Interviewer: The starting design is a 77-residue minibinder for a pentapeptide repeat-containing protein from Cyanophyceae.

Target: MNAEELLERYRSGEREFIGQDLSGADLYKAALNGVNLSEANLTGADLSGAKLTGAYLAGANLTQAKLKQAVLREADLSDCILVGANLAQTKLLGAVLAGADLSRADMSGANLSRADLSGAVLIQGELTSANLTGAYLHRVDGREANFWQADLCRAILREANLAQASFREADLSRAILRLANLQGANLKGASLNGAVLQGANLRSAYLVDADWQRAILTDVELTGATLPNGAVMDAALG

Starting design: MDLAEFLSQFDNRPPTPEELERLKSIHDELTREMKKLKRKFEDAESRGELPSEEDIDRFFELADLEMRLRKIIRRAR

How does it sit?

Designer: Its second and third helices lie across the target's loops. Binder F41, F59 and F60 cover target Y136, H138 and I156, surrounded by charge pairs. All structures and binding effects here come from computer models, with nothing measured.

Interviewer: What does swapping R to N at position 77 do?

Designer: R77, in the binder's tail, pairs with target E39. Computed binding stays about level, so the baseline stands. N77 finds no lasting partner, suggesting that this salt bridge is dispensable.

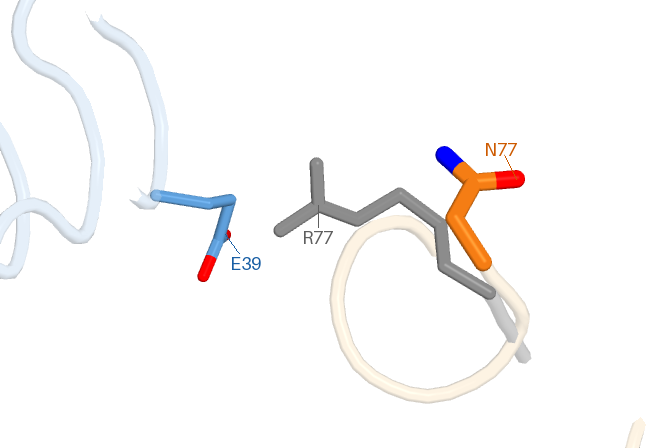
R to N at position 77 near target E39, with the old side chain gray, the new one orange and target residues blue. In every panel, a dashed line is a polar contact in that particular model; only those that persist from model to model count as bonds in the text.

Interviewer: And F to E at position 41?

Designer: F41, on helix 2, rests against target Y136 and I156. This mutant ranks lower and cannot be placed reliably. A carboxylate probably suits that hydrophobic patch poorly.

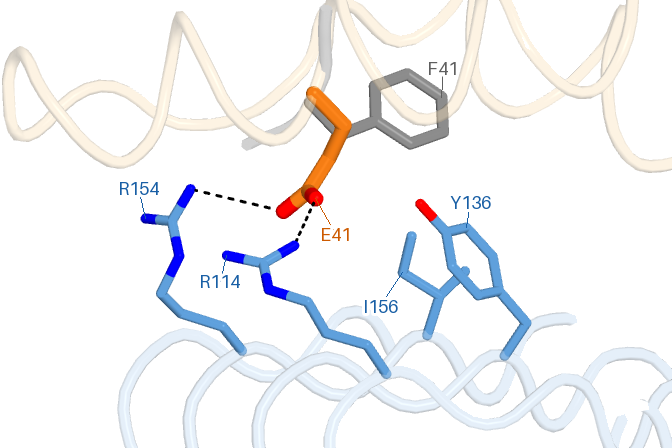
F to E at position 41, with target Y136 and I156.

Interviewer: R to A at position 70?

Designer: R70, on helix 3, touches target A98 and forms a salt bridge with D79. Computed binding drops sharply. The model finds no dependable arrangement, perhaps because alanine supplies neither reach nor charge.

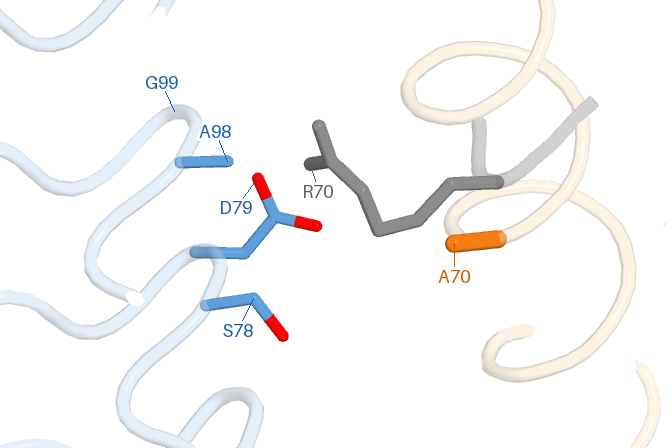
R to A at position 70, with target D79 and A98.

Interviewer: What about R to E at position 74?

Designer: R74, a turn further along, pairs with target E39 and D79. The swap is predicted to weaken binding. Placement becomes uncertain, plausibly because acid now faces acids.

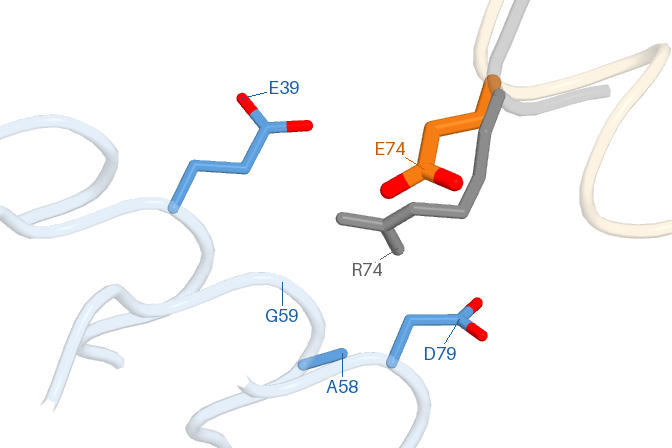
R to E at position 74, with target E39 and D79.

Interviewer: Suppose we combine K to L at position 38 with R to M at position 70.

Designer: K38, on helix 2, touches target Y136 and pairs with D116, while R70 pairs with D79. The mutant ranks far lower, with no trustworthy pose. Losing either salt bridge could be responsible.

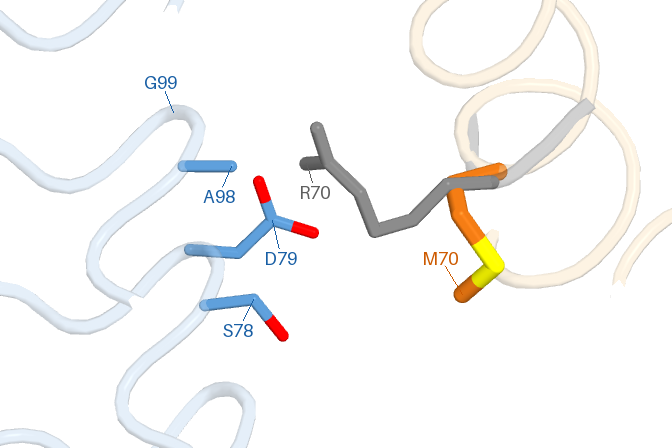
R to M at position 70, overlaid on the earlier design's pose, with target D79 and A98.

Interviewer: E to W at position 45, with L to Y at position 50?

Designer: E45, on helix 2, pairs with target R154, and L50, in the following loop, just grazes R174, I176 and V196. Computed binding goes up, making this the baseline. W45 lies against R154, R174 and I176. Y50 meets R174 and V196 and hydrogen-bonds to the backbone of G194. The large rings probably cover more surface, though neither earns the credit alone.

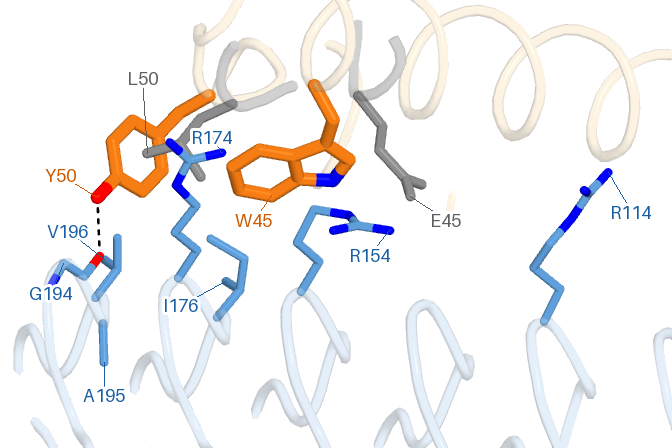
E to W at position 45 and L to Y at position 50, with target R154, R174, I176, G194 and V196.

Interviewer: How about E to K at position 42 and F to W at position 60?

Designer: E42, on helix 2, now only brushes target R114. F60, on helix 3, contacts H138, I156 and R158. The modelled interaction gets weaker. K42 puts positive charge beside R114, and W60 keeps H138 but trades the other partners for R139. Either change could cost something.

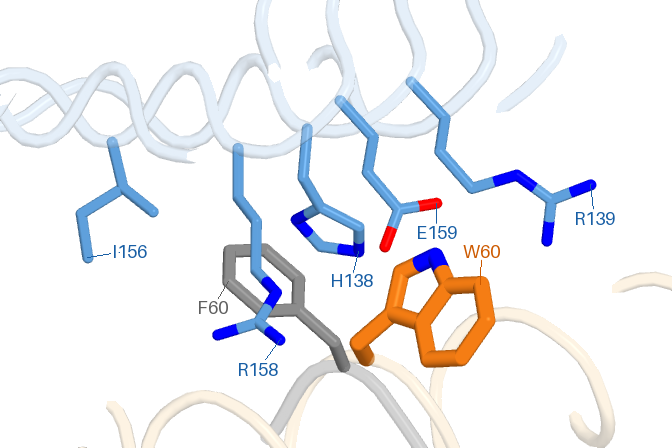
F to W at position 60, with target H138, R139, I156 and R158.

Interviewer: R to F at position 74?

Designer: In this baseline, R74 pairs with target D79. Computed binding goes down. The ring touches E39 and G59, but like glutamate it offers no positive charge, which this acidic patch seems to prefer.

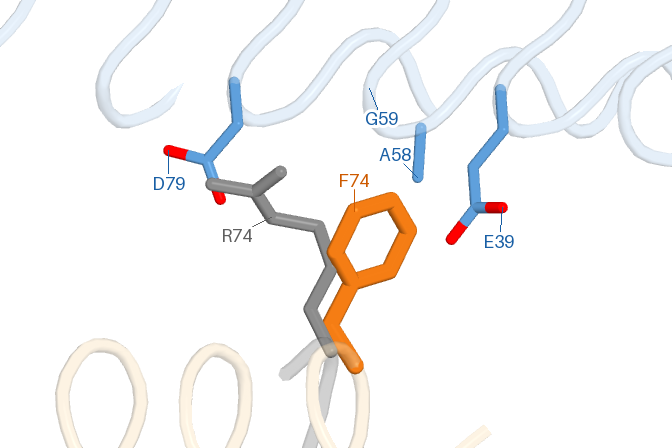
R to F at position 74, with target E39, G59 and D79.

Interviewer: F to A at position 41, plus E to D at position 53?

Designer: F41 covers target Y136 and I156, while E53, on helix 3, skims R178 and Q198. This mutant ranks lower. D53 gains a salt bridge with R178, but A41 hardly reaches Y136, and binder F60 loses R158. I suspect the missing ring, though the swaps aren't separated.

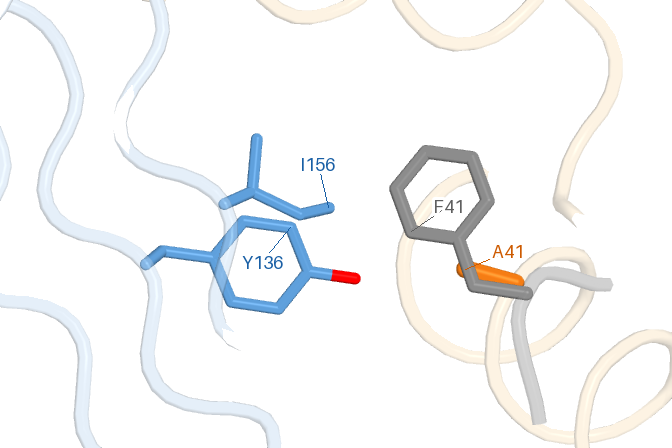
F to A at position 41, with target Y136 and I156.

Interviewer: W to E at position 45, alongside D to N at position 57?

Designer: W45 touches target R154, R174 and I176. D57, on helix 3, pairs with R158 and R178. Together the swaps are predicted to weaken binding. E45 forms salt bridges with R114 and R154, while N57 keeps only a hydrogen bond to R158. Those new bridges apparently cannot repay the combined losses.

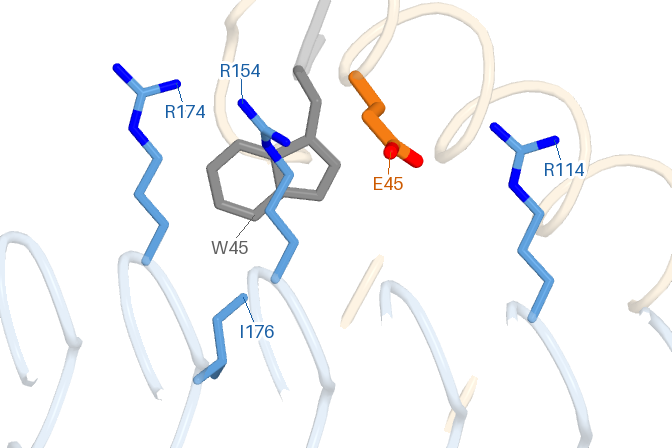
W to E at position 45, with target R114, R154, R174 and I176.

Interviewer: And R to M at position 70 alone?

Designer: Here R70 touches target S78 and A98 and pairs with D79. The modelled interaction gets much weaker, and the pose is unreliable. Methionine retains much of the length, so charge looks like the missing ingredient, as with alanine.

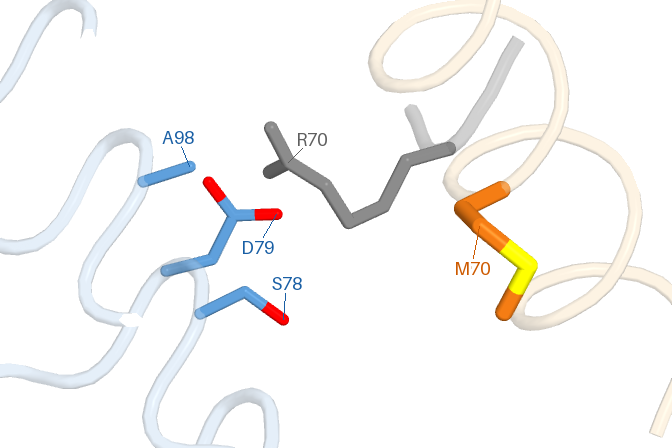
R to M at position 70, with target S78, D79 and A98.

Interviewer: D to I at position 64?

Designer: D64, on helix 3, hydrogen-bonds to target H138 and pairs with R139. Computed binding falls steeply. I64 still touches R139, and new contacts appear elsewhere, but those probably cannot replace the polar bonds.

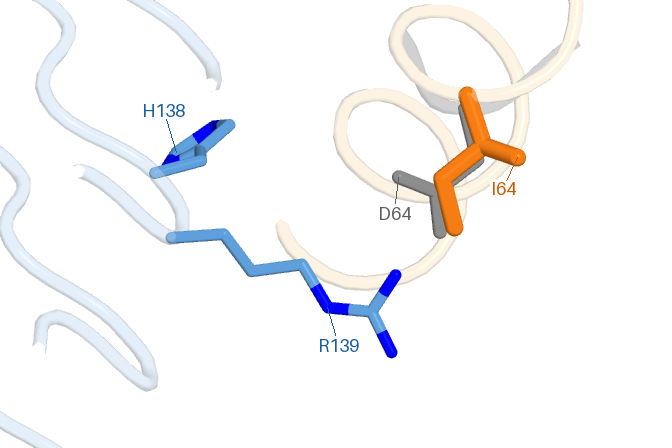
D to I at position 64, with target H138 and R139.

Interviewer: What happens with K to E at position 38 and F to D at position 60?

Designer: K38 pairs with target D116 and touches Y136, while F60 sits against H138, I156 and R158. The mutant ranks far lower, without a convincing placement. Repulsion from D116 and lost hydrophobic contact are both plausible causes.

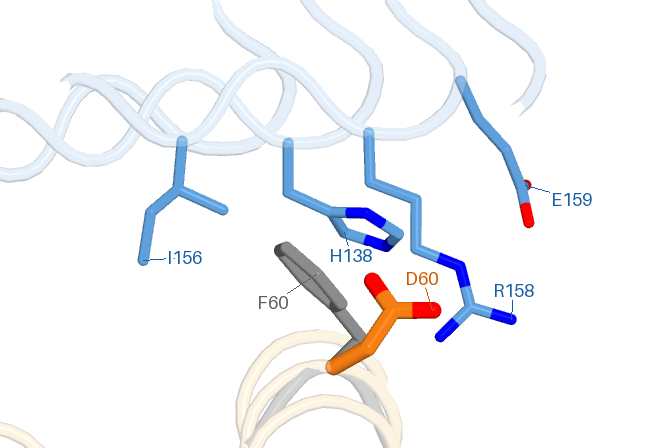
F to D at position 60, overlaid on the earlier design's pose, with target H138, I156 and R158.

Interviewer: F to M at position 60?

Designer: That replaces the same ring over target H138, I156 and R158. It is predicted to strengthen binding and joins the baseline. M60 keeps H138 and R158 and exchanges I156 for E159, while binder E53 gains a salt bridge with R158. A flexible hydrophobic chain may fit this spot better.

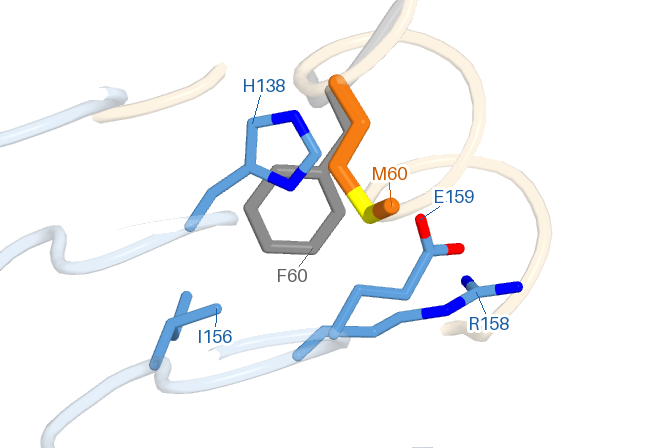
F to M at position 60, with target H138, I156, R158 and E159.

Interviewer: Y to Q at position 50?

Designer: Y50 leans on target R174 and V196 and hydrogen-bonds to the G194 backbone. The modelled interaction weakens. Q50 bonds to the R174 backbone instead, and binder W45 loses its R174 contact. Since leucine hardly reached these residues, tyrosine's broad ring probably matters.

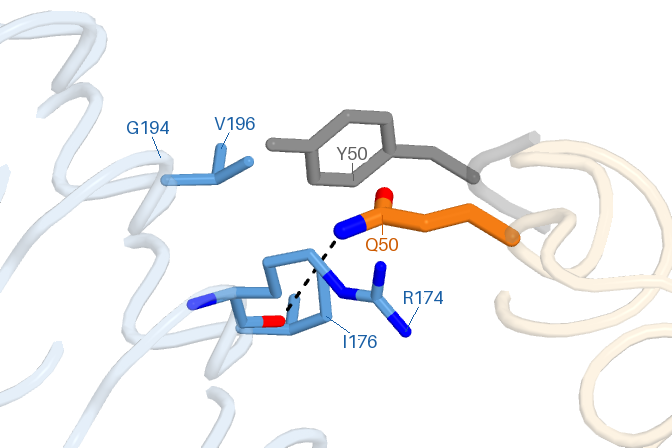
Y to Q at position 50, with target R174, G194 and V196.

Interviewer: F to Y at position 59, with M to N at position 60?

Designer: F59, on helix 3, touches target Y136, and M60 touches H138, R158 and E159. Computed binding goes down. Y59 adds a hydrogen bond to D116 and N60 one to H138, but the E159 contact and binder E53's bridge to R158 disappear. The new bonds may not offset the cost of burying polar groups.

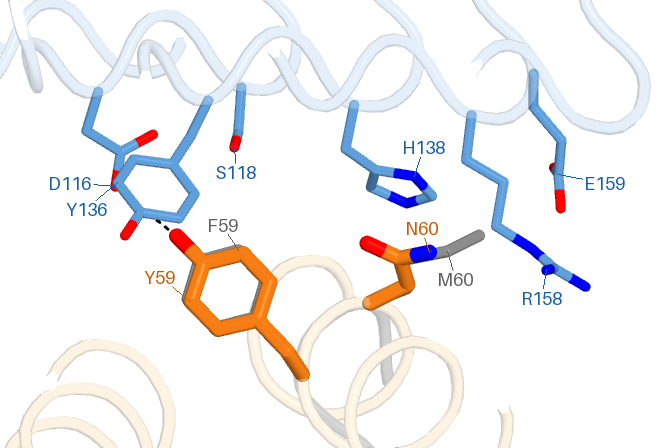
F to Y at position 59 and M to N at position 60, with target D116, Y136, H138 and R158.

Interviewer: A to S at position 63?

Designer: A63, on helix 3, makes only glancing contact with target S118 and H138. This mutant ranks higher and becomes the baseline. S63 nestles against H138 and hydrogen-bonds to it, while binder M60 reaches R139 and E42 pairs with R114. The hydroxyl probably adds a bond without crowding.

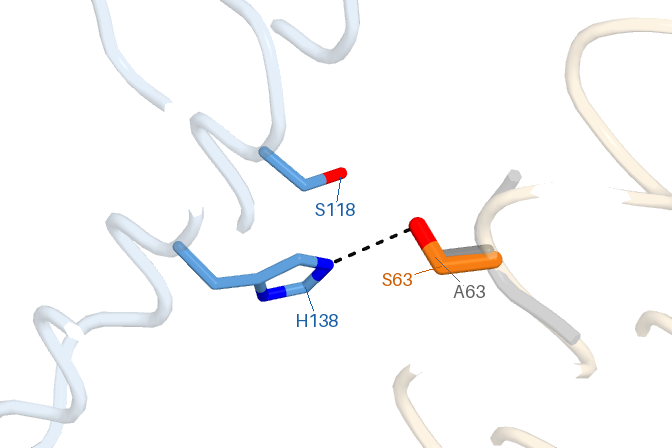
A to S at position 63, with target S118 and H138.

Interviewer: Which design comes out best overall?

Designer: That one, carrying W45, Y50, M60 and S63. It ranks far higher than the start, and its interface is confidently predicted.

Final design: MDLAEFLSQFDNRPPTPEELERLKSIHDELTREMKKLKRKFEDAWSRGEYPSEEDIDRFMELSDLEMRLRKIIRRAR

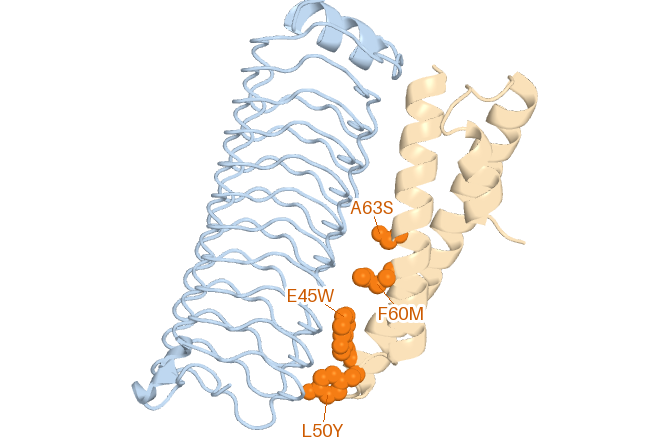
The final complex, with the target pale blue, the binder pale orange and side chains that differ from the start as orange spheres.

Interviewer: So what does this target want?

Designer: The predictions favor a hydrophobic center ringed by matched charges. On the binder, that means F41 over target Y136 and I156, flexible M60 against H138 and R158, and small, polar S63 bonding to H138. Y50 covers R174 and V196, with W45 nearby on R154, although tryptophan's own contribution is never isolated.

Around them, the models favor positive R70 and R74 facing target D79 and E39, and negative D64 facing R139. Binder K38 and D57 also seem worth keeping, on evidence from paired swaps only, while R77 looks optional. Avoid neutralizing positions 64, 70 or 74, placing like charges together, or trading hydrophobic cover for an extra polar bond.